# Nanobody design against a GP-PDE domain protein from Candidatus Omnitrophota

Arg157 is the most distinctive residue of this site: a long, positively charged side chain beside a helical surface made largely of small alanines (Ala160, Ala161, Ala164, Ala165). The target is a GP-PDE domain-containing protein from an unclassified Candidatus Omnitrophota bacterium, and the sequence shown may be one domain of it. Leu136, Arg137 and Ile140 lie on a neighbouring helix with Asp133, and Gly143 and Gly166 sit in loops.

Every structure and every verdict on binding here is computed; none has been measured.

Target sequence: MVELDVQVTLDGRLVIFHDKRLERTTDGRGVLTHTRYADAARLDAGGWFHPRFSGERILLVSQALRRIPPRMGVNLELKRTAAPRPLIRRLLRLLRHVPKQRRILLSSFDPGLIRLAASSRRPRALICRAQPDRSLRQAIRLGCAAWHPFHTLVTPRRVAAAHAAGLRVHAWTVDEVRAARRLTRMGVDGIFTNDPARLARISR

The binder is a nanobody, and both chains are numbered sequentially, not by an antibody scheme.

Starting nanobody: EVQLQASGGGLVQAGGSLRLSCAASRSLSDLLVMGWYRQAPGKQRELVASILRAGIIFYPDSVKGRFAISRDNAENTVYLQMNSLKPEDTAVYYCNTIDDSLEQFWGQGTQVTVSS

Modelled complex:
Amino acid sequence: MVELDVQVTLDGRLVIFHDKRLERTTDGRGVLTHTRYADAARLDAGGWFHPRFSGERILLVSQALRRIPPRMGVNLELKRTAAPRPLIRRLLRLLRHVPKQRRILLSSFDPGLIRLAASSRRPRALICRAQPDRSLRQAIRLGCAAWHPFHTLVTPRRVAAAHAAGLRVHAWTVDEVRAARRLTRMGVDGIFTNDPARLARISR
Amino acid sequence: EVQLQASGGGLVQAGGSLRLSCAASRSLSDLLVMGWYRQAPGKQRELVASILRAGIIFYPDSVKGRFAISRDNAENTVYLQMNSLKPEDTAVYYCNTIDDSLEQFWGQGTQVTVSS
Repeated sequence: MVELDVQVTLDGRLVIFHDKRLERTTDGRGVLTHTRYADAARLDAGGWFHPRFSGERILLVSQALRRIPPRMGVNLELKRTAAPRPLIRRLLRLLRHVPKQRRILLSSFDPGLIRLAASSRRPRALICRAQPDRSLRQAIRLGCAAWHPFHTLVTPRRVAAAHAAGLRVHAWTVDEVRAARRLTRMGVDGIFTNDPARLARISR
Repeated sequence: EVQLQASGGGLVQAGGSLRLSCAASRSLSDLLVMGWYRQAPGKQRELVASILRAGIIFYPDSVKGRFAISRDNAENTVYLQMNSLKPEDTAVYYCNTIDDSLEQFWGQGTQVTVSS
């Protein structure tokens, strides 16, 4: 499963972009939600990383989905935004055109976005960096299919509670084999990693 | 601290039905999840049904369509209606709850035996 960071432009287009502002990872300036898609699409999104990637552009979510093999699951991370309802409206419209068989997971740090996304009828996950008990209770109340804690927040008690409520547990970001094995023994259902080849011998 | 009292187990022929009950020592509105697990000899304990405070219900595929979980908030009791029973449903059945502190509490088991 591949993860994509989803945001919405001023004119309601869904794009793959991590930050709220354009400056760190593009040659543009300003807040993405205050930028029209046509303007965002002209920016260089690759040169910040390395000059050989100059000319890479901010993609629409629809463009990214066409590039990803249909059998590959996709995790759409809905980034916190000043425009949650426009984001969700456009997301629902997009998803009507995606086959039901395609594995799409909707995740977010923002429980409000997860709540608004309920009408998509796609599985949803709440991502957690802090306050794990509160976050897990929220995931349960929201009817999430999964809970995505930062790996240091995982305990056997929390895994047991998630499973009792019908939630899968996916820990992030796990790049060390020892940590991955420990989490698997606790009953974690999967891990997110920056180095999947290094961890290839460990079951998800 | 929550005490759970499970009852309603017994012997039944294949194709038959049983209803399990689990009485809780606290209001069900104070509990996050109520659930039923089963454990057959030599196997790990597995979830067969759960009901959340808000009324959301979960079943694994092995029992979906045959088992129904329900609750009576006035009696602080959760039920498991088991229909179309099969010999492979033979197990000790346990009720379980999780409170708002995410602490887990288990009832005593009740034996269900399904004869062929």

In the starting model, three CDR3 residues of the binder hold the arginines: the backbones of Asp100 and Ser101 hydrogen-bond to Arg137 and Arg157, and Glu103 forms a salt bridge with Arg157. Also in CDR3, Ile98 touches Ala161 and Ala164, while Leu102 lies against Asp133, Leu136 and Ala161. From CDR1, Val33 meets Ala164 and Ala165. In CDR2, Ser50 hydrogen-bonds to the backbone of Ala164, Leu52 contacts Ile140 and Ala165, and Phe58 covers Gly166. This design is the first incumbent.

Round 1. The mutations are S50L, I56Q and F58Y in CDR2, with S101Y in CDR3. Together they are expected to hurt badly, and the incumbent stays. Ser50 had bonded to the backbone of Ala164, Phe58 had covered Gly166, and the backbone of Ser101 had held Arg157; Ile56 had no steady contact. The variant's placement is too uncertain to read new contacts. Leucine cannot replace the serine's side-chain hydrogen bond, which may contribute, but the four changes cannot be separated.

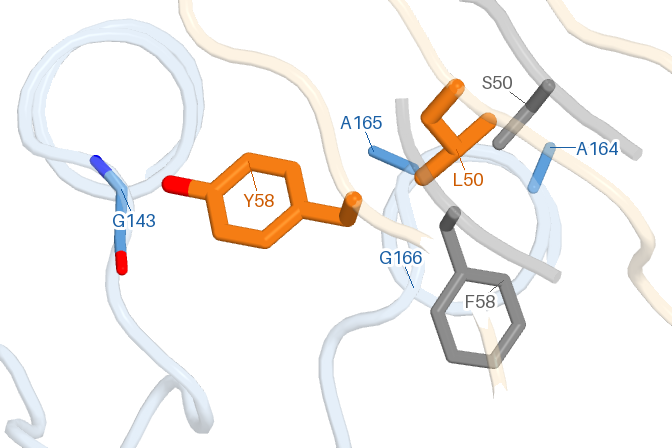
Close-up of S50L and F58Y, with the old side chains in gray, the new ones in orange and target residues Gly143, Ala164, Ala165 and Gly166 in blue. Each close-up shows one of several predicted models, with close polar atoms joined by dashes; the text goes by what most predictions agree on, which may be fewer bonds.

Round 2. V33P in CDR1 is paired with E103K in CDR3. The pair underperforms in silico by a wide margin, so neither mutation is kept. Val33 had rested on Ala164 and Ala165, and Glu103 had paired with Arg157. The model gives no dependable position for the replacements. Lysine would bring positive charge towards Arg157, a likely source of repulsion, though the proline may matter as much.

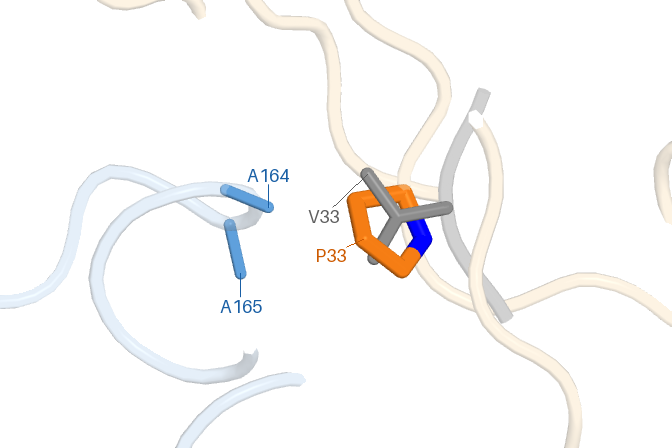
Close-up of V33P, with target residues Ala164 and Ala165.

Round 3. Two neighbouring CDR3 positions change, D100Q and E103T. Computed binding stays about level, and the incumbent is retained. Gln100 keeps the backbone hydrogen bond to Arg137 and adds a hydrogen bond to Arg141, whereas Thr103 loses the salt bridge with Arg157 and finds no steady partner. The new bond may offset the lost one.

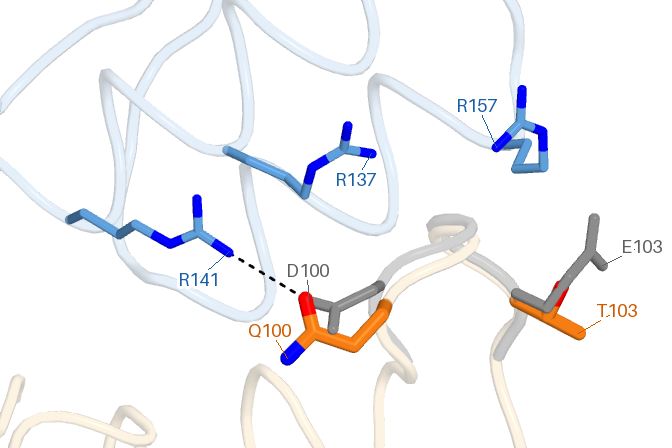
Close-up of D100Q and E103T, with target residues Arg137, Arg141 and Arg157.

Round 4. The single mutation is I56R, in CDR2. It outperforms the incumbent in silico and is carried forward. Ile56 had no steady contact with the target; Arg56 now lies against Gly143. The longer side chain probably reaches a loop that isoleucine could not.

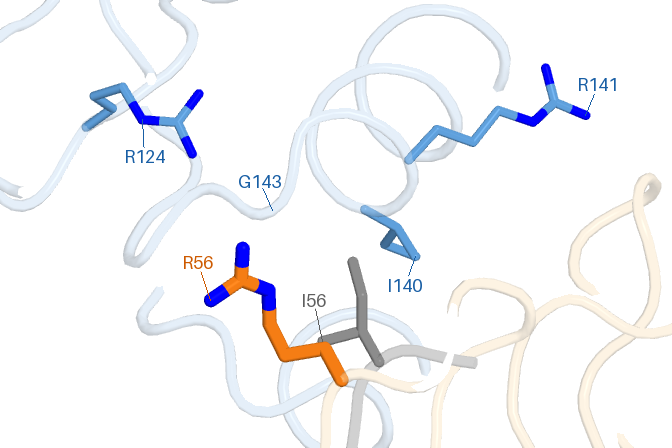
Close-up of I56R, with target residues Arg124, Ile140, Arg141 and Gly143.

Round 5. Four mutations enter together: L32S in CDR1, R53Y and R56E in CDR2, and D100T in CDR3. The modelled interaction becomes much weaker, and all four are dropped. In the incumbent, Leu32 touched Arg137 and Arg141, Arg56 met Gly143, and Asp100 combined its backbone bond to Arg137 with a salt bridge to Arg141. Arg53 sat near Arg141, a pairing of like charges. No reliable contacts can be read for the variant. Losing the negative charge of Asp100 near these arginines is one plausible cost among several.

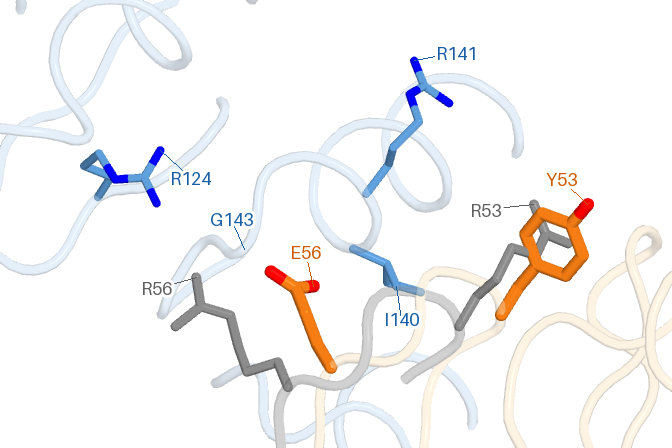
Close-up of R56E and R53Y, with target residues Arg124, Ile140, Arg141 and Gly143.

Round 6. L102Y alters one CDR3 side chain. Computed binding goes up, and Tyr102 joins the incumbent. Leucine had contacted Asp133, Leu136 and Arg137. Tyrosine keeps the first two, exchanges Arg137 for Arg157 and Ala161, and adds a side-chain hydrogen bond to the backbone of Asp133. Elsewhere, Arg56 leaves Gly143 but bonds to the backbone of Ile140, Glu103 pairs with Arg157, and Arg53 is no longer close to Arg141. The larger aromatic ring probably covers this mixed surface better.

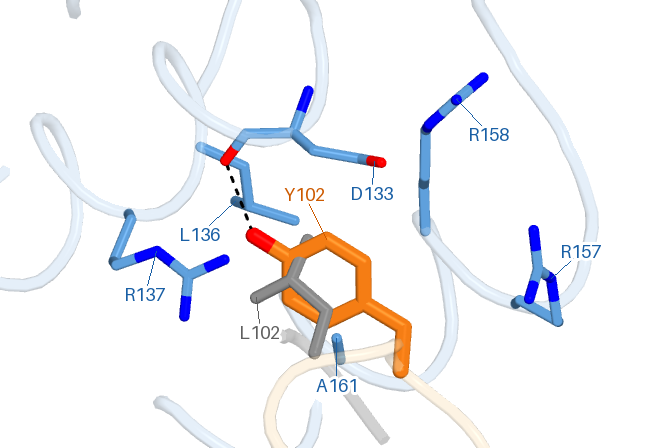
Close-up of L102Y, with target residues Asp133, Leu136, Arg137, Arg157, Arg158 and Ala161.

Round 7. D100E lengthens an acidic CDR3 side chain while keeping its charge. It is expected to reduce affinity, and Asp100 remains. The backbone hydrogen bond to Arg137 disappears, leaving only slight contact with that residue, and Arg56 loses its bond to the backbone of Ile140. Since the charge is unchanged, the lost hydrogen bonds are the likelier explanation.

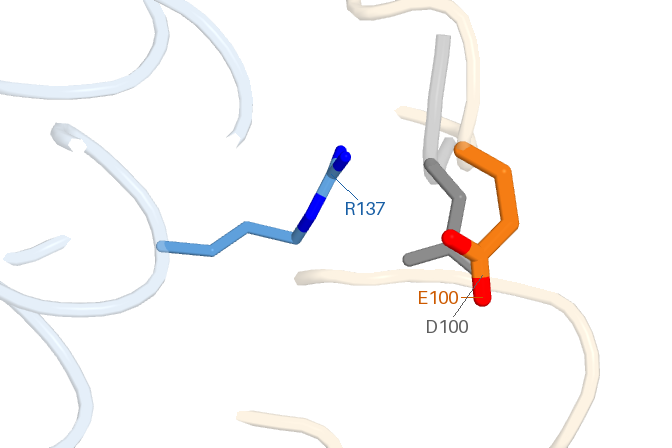
Close-up of D100E, with target residue Arg137.

Round 8. At CDR2 position 56, the mutation is R56N. The variant falls far behind the incumbent in computed binding, and Arg56 stays. That arginine had hydrogen-bonded to the backbones of Ile140 and Ala165; the asparagine variant has no trustworthy placement. Asparagine is shorter and uncharged, so it may not reach. Even so, the contacts do not fully explain so large a drop, because the starting design was modelled with an idle isoleucine here.

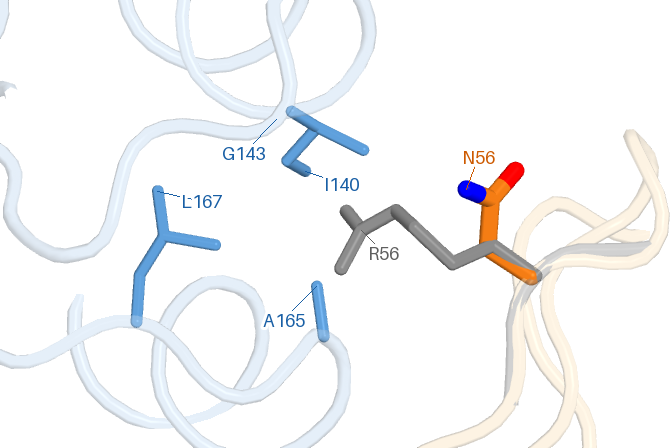
Close-up of R56N, with the variant laid onto the earlier design's pose and target residues Ile140, Gly143, Ala165 and Leu167.

Round 9. I98F and Y102F place phenylalanine at two CDR3 positions. The modelled interaction gets stronger, and both are adopted. Ile98 had touched only Ala161, while Phe98 spans Ala160, Ala161 and Ala164. Phe102 gives up the hydrogen bond to Asp133 but keeps the tyrosine's other contacts and adds Arg137. The salt bridge between Glu103 and Arg157 is lost. Broader nonpolar contact may outweigh these polar losses, though the pair does not show which mutation matters more.

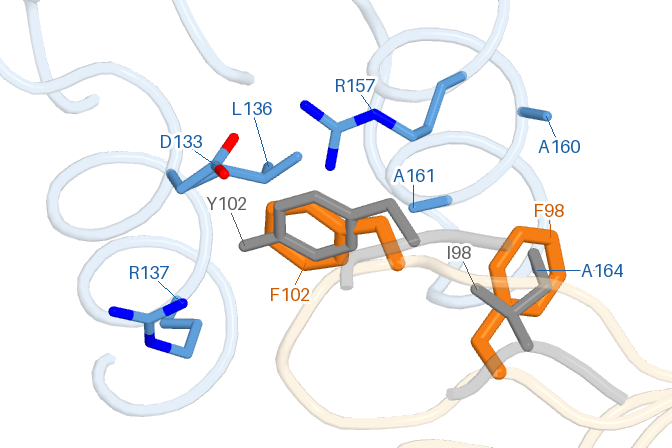
Close-up of Y102F and I98F, with target residues Asp133, Leu136, Arg137, Arg157, Ala160, Ala161 and Ala164.

Round 10. F102D puts an acid at the position just described. It is expected to hurt severely, and Phe102 is kept. The phenylalanine had covered Asp133, Leu136, Arg137, Arg157 and Ala161, whereas the aspartate variant cannot be placed with confidence. A small, charged side chain probably cannot replace that nonpolar coverage, even with arginines nearby.

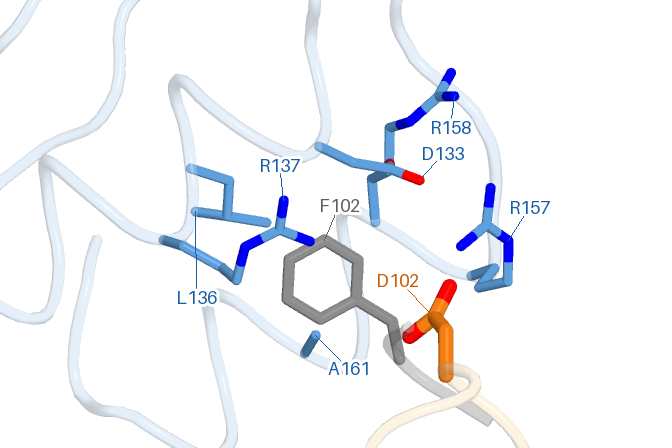
Close-up of F102D, with the variant laid onto the earlier design's pose and target residues Asp133, Leu136, Arg137, Arg157, Arg158 and Ala161.

Round 11. F98L tests the other CDR3 phenylalanine alone. Computed binding goes down, and Phe98 stays. Leucine retains Ala161 but loses Ala160 and Ala164. It is still nonpolar, so its smaller size is the likely reason.

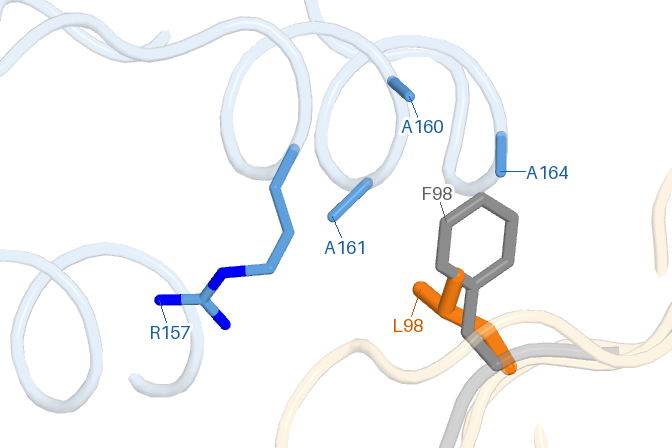
Close-up of F98L, with target residues Arg157, Ala160, Ala161 and Ala164.

Round 12. L32I and V33I in CDR1, L52V in CDR2 and E103N in CDR3 are introduced together. The set is expected to enhance affinity, and all four become part of the incumbent. Position 33 changes most: valine had met only Ala164, while isoleucine reaches Ile140, Ala161, Ala164 and Ala165. Residue 32 moves from Ile140 to Arg137, Val52 keeps its predecessor's contacts with Ile140 and Ala165, and Asn103 grazes Arg157. Arg56 also regains Gly143. The slightly larger side chain at 33 may help, but no single mutation can claim the gain.

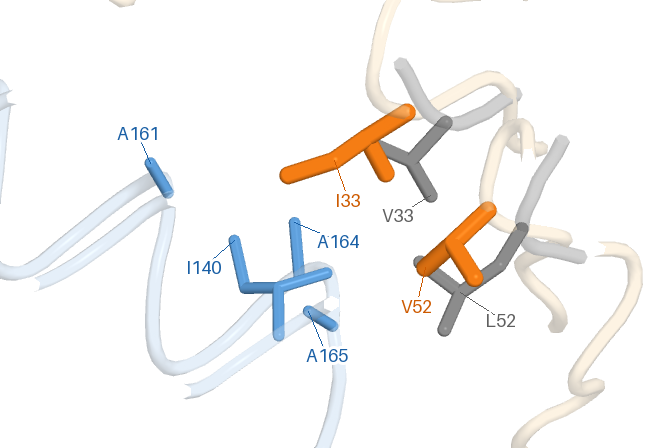
Close-up of V33I and L52V, with target residues Ile140, Ala161, Ala164 and Ala165.

Round 13. The combination is V52L, F58Y, F98I and N103E. It underperforms the incumbent in silico, and none is retained. Leu52 still meets Ile140 and Ala165, and Tyr58 still covers Gly166. Glu103 even forms a salt bridge with Arg157. Against that, Ile98 keeps only Ala161 of the three alanines, and Arg56 loses Gly143. The smaller side chain at 98 is a plausible cause, in line with F98L.

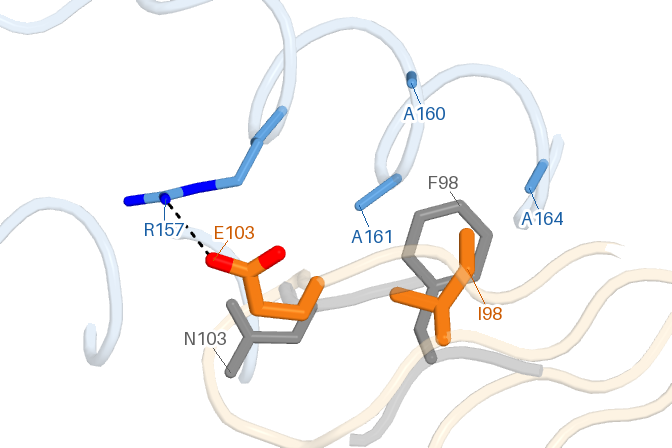
Close-up of F98I and N103E, with target residues Arg157, Ala160, Ala161 and Ala164.

Round 14. F98I and F102L replace both CDR3 phenylalanines with aliphatic residues. The modelled interaction gets weaker, and the incumbent holds. Ile98 is again limited to Ala161. Leu102 keeps Asp133, Arg157 and Ala161 but loses Leu136, Arg137 and Ile140, while Asp100 no longer lies against Arg137. Reduced nonpolar coverage fits the result, with the two contributions unresolved.

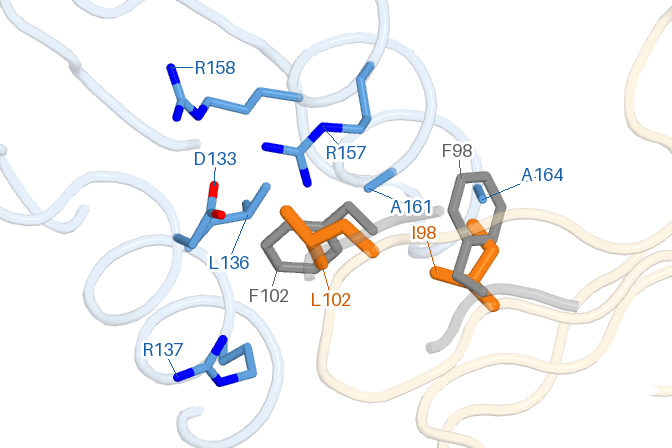
Close-up of F102L and F98I, with target residues Asp133, Leu136, Arg137, Arg157, Arg158, Ala161 and Ala164.

Round 15. V52L and A54G in CDR2 accompany F98I and N103E in CDR3. This set is expected to hurt, and it is set aside. Leu52 matches the valine's contacts, position 54 has no steady contact before or after, and Glu103 only grazes Arg157. Ile98 loses Ala160 and Ala164. Ile32 and Asp100 also stop touching Arg137, and Arg56 leaves Gly143. Smaller size at 98 is again the simplest candidate.

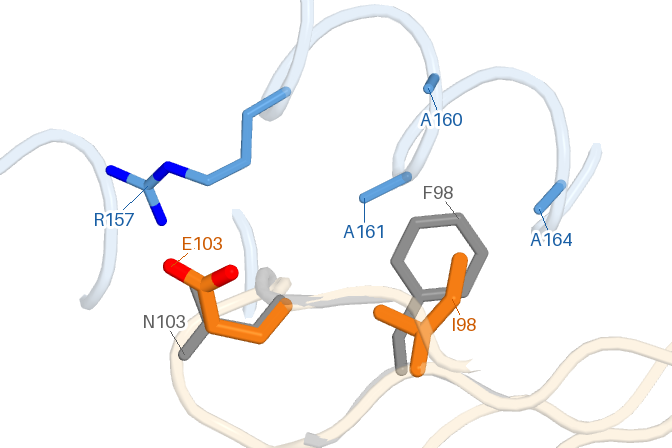
Close-up of F98I and N103E, with target residues Arg157, Ala160, Ala161 and Ala164.

Round 16. I33N, F58T, F98Y and D100E span all three CDRs. Computed binding drops steeply, and the incumbent is unchanged. Asn33 retains only a trace of contact with Ala164, having lost Ile140, Ala161 and Ala165. Thr58 still covers Gly166, Tyr98 loses Ala160, and Glu100 keeps its backbone bond while gaining a salt bridge with Arg137. Arg56 exchanges its contacts at Ile140 and Gly143 for a hydrogen bond to the backbone of Cys144, and the framework residue Leu47 leaves Ala164. A polar side chain at 33 suits this nonpolar patch poorly, which may account for part of the fall.

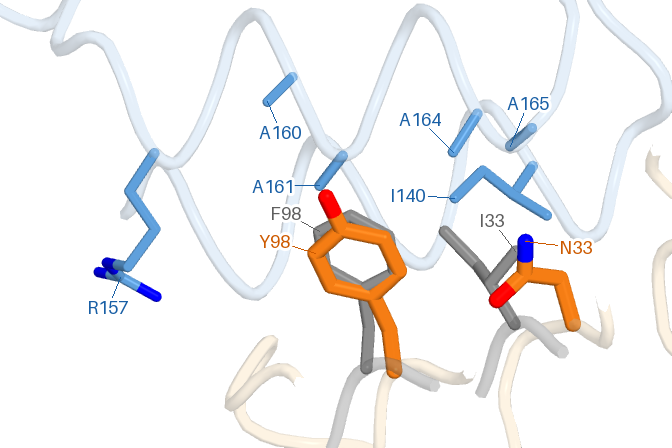
Close-up of F98Y and I33N, with target residues Ile140, Arg157, Ala160, Ala161, Ala164 and Ala165.

Round 17. D100E returns, this time with N103A. The pair neither helps nor hurts appreciably in the prediction, and the incumbent stays. Glu100 preserves the backbone hydrogen bond and contact with Arg137 and adds a salt bridge. Ala103 gives up the asparagine's slight touch on Arg157. Why the extra salt bridge brings no predicted gain is not clear from the contacts.

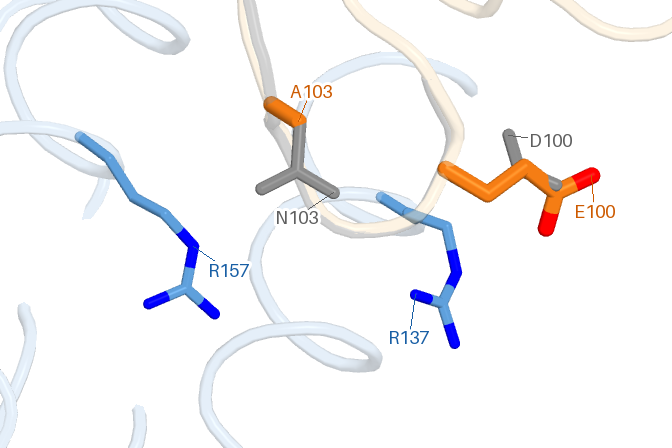
Close-up of D100E and N103A, with target residues Arg137 and Arg157.

Round 18. I32N, I33S, F58I and F98S are made together. The variant is expected to bind far less well, and all four are rejected. The incumbent's Ile32 touched Arg137, Ile33 covered Ile140 and three alanines, Phe58 met Gly166, and Phe98 spanned Ala160, Ala161 and Ala164. None of the replacements has a dependable modelled position. Three nonpolar side chains become polar, a likely but unseparated cause.

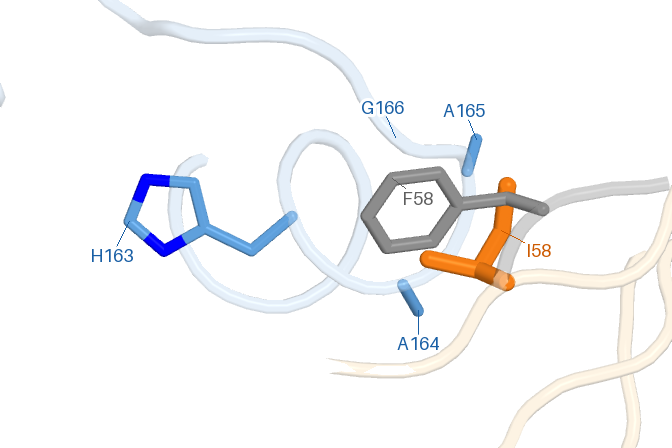
Close-up of F58I, with target residues His163, Ala164, Ala165 and Gly166.

The incumbent from round 12 is therefore the overall best, and its predicted binding is far better than that of the starting design. It carries L32I, V33I, L52V, I56R, I98F, L102F and E103N.

Final nanobody: EVQLQASGGGLVQAGGSLRLSCAASRSLSDLIIMGWYRQAPGKQRELVASIVRAGRIFYPDSVKGRFAISRDNAENTVYLQMNSLKPEDTAVYYCNTFDDSFNQFWGQGTQVTVSS

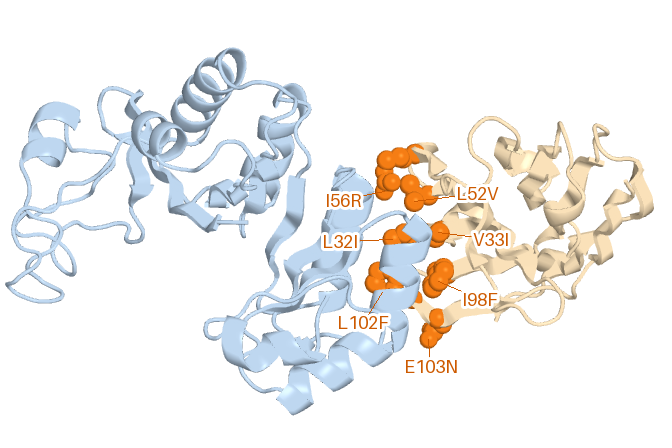
The whole final complex, with the target in pale blue, the binder in pale orange and the side chains that differ from the start as orange spheres.

What this target wants from a binder, as far as the predictions show, is broad nonpolar coverage of the alanine-rich surface, supported by a few well-placed hydrogen bonds. Position 98 favors phenylalanine: leucine alone is predicted to be worse, and isoleucine appears only in weaker combinations. Position 102 favors a large aromatic residue. Tyrosine improves on leucine by itself, phenylalanine arrives in a better pair, and aspartate is strongly disfavored.

At position 33, isoleucine gives the widest contact, while proline, asparagine and serine all occur in sets that fare far worse; none was tested alone. Position 56 favors arginine, which can reach Gly143 and the backbones of Ile140 and Ala165. Asparagine is a poor substitute there, and glutamine and glutamate appear only in failing groups.

Around Arg137, the backbone hydrogen bond from position 100 seems worth protecting. Glutamate costs predicted affinity when that bond is lost, but is tolerated alongside N103A when it remains. A salt bridge to Arg157 from position 103 looks dispensable, since threonine and alanine appear in neutral pairs and asparagine in an improved set.

Ser50 and Phe58 keep useful contacts in the final model, but their replacements were tried only in groups, so their individual importance is unsettled. Leucine and valine make the same contacts at position 52. The predictions advise against shrinking the side chain at 98, placing an acid at 102, or trading the reach of Arg56 for a shorter polar residue.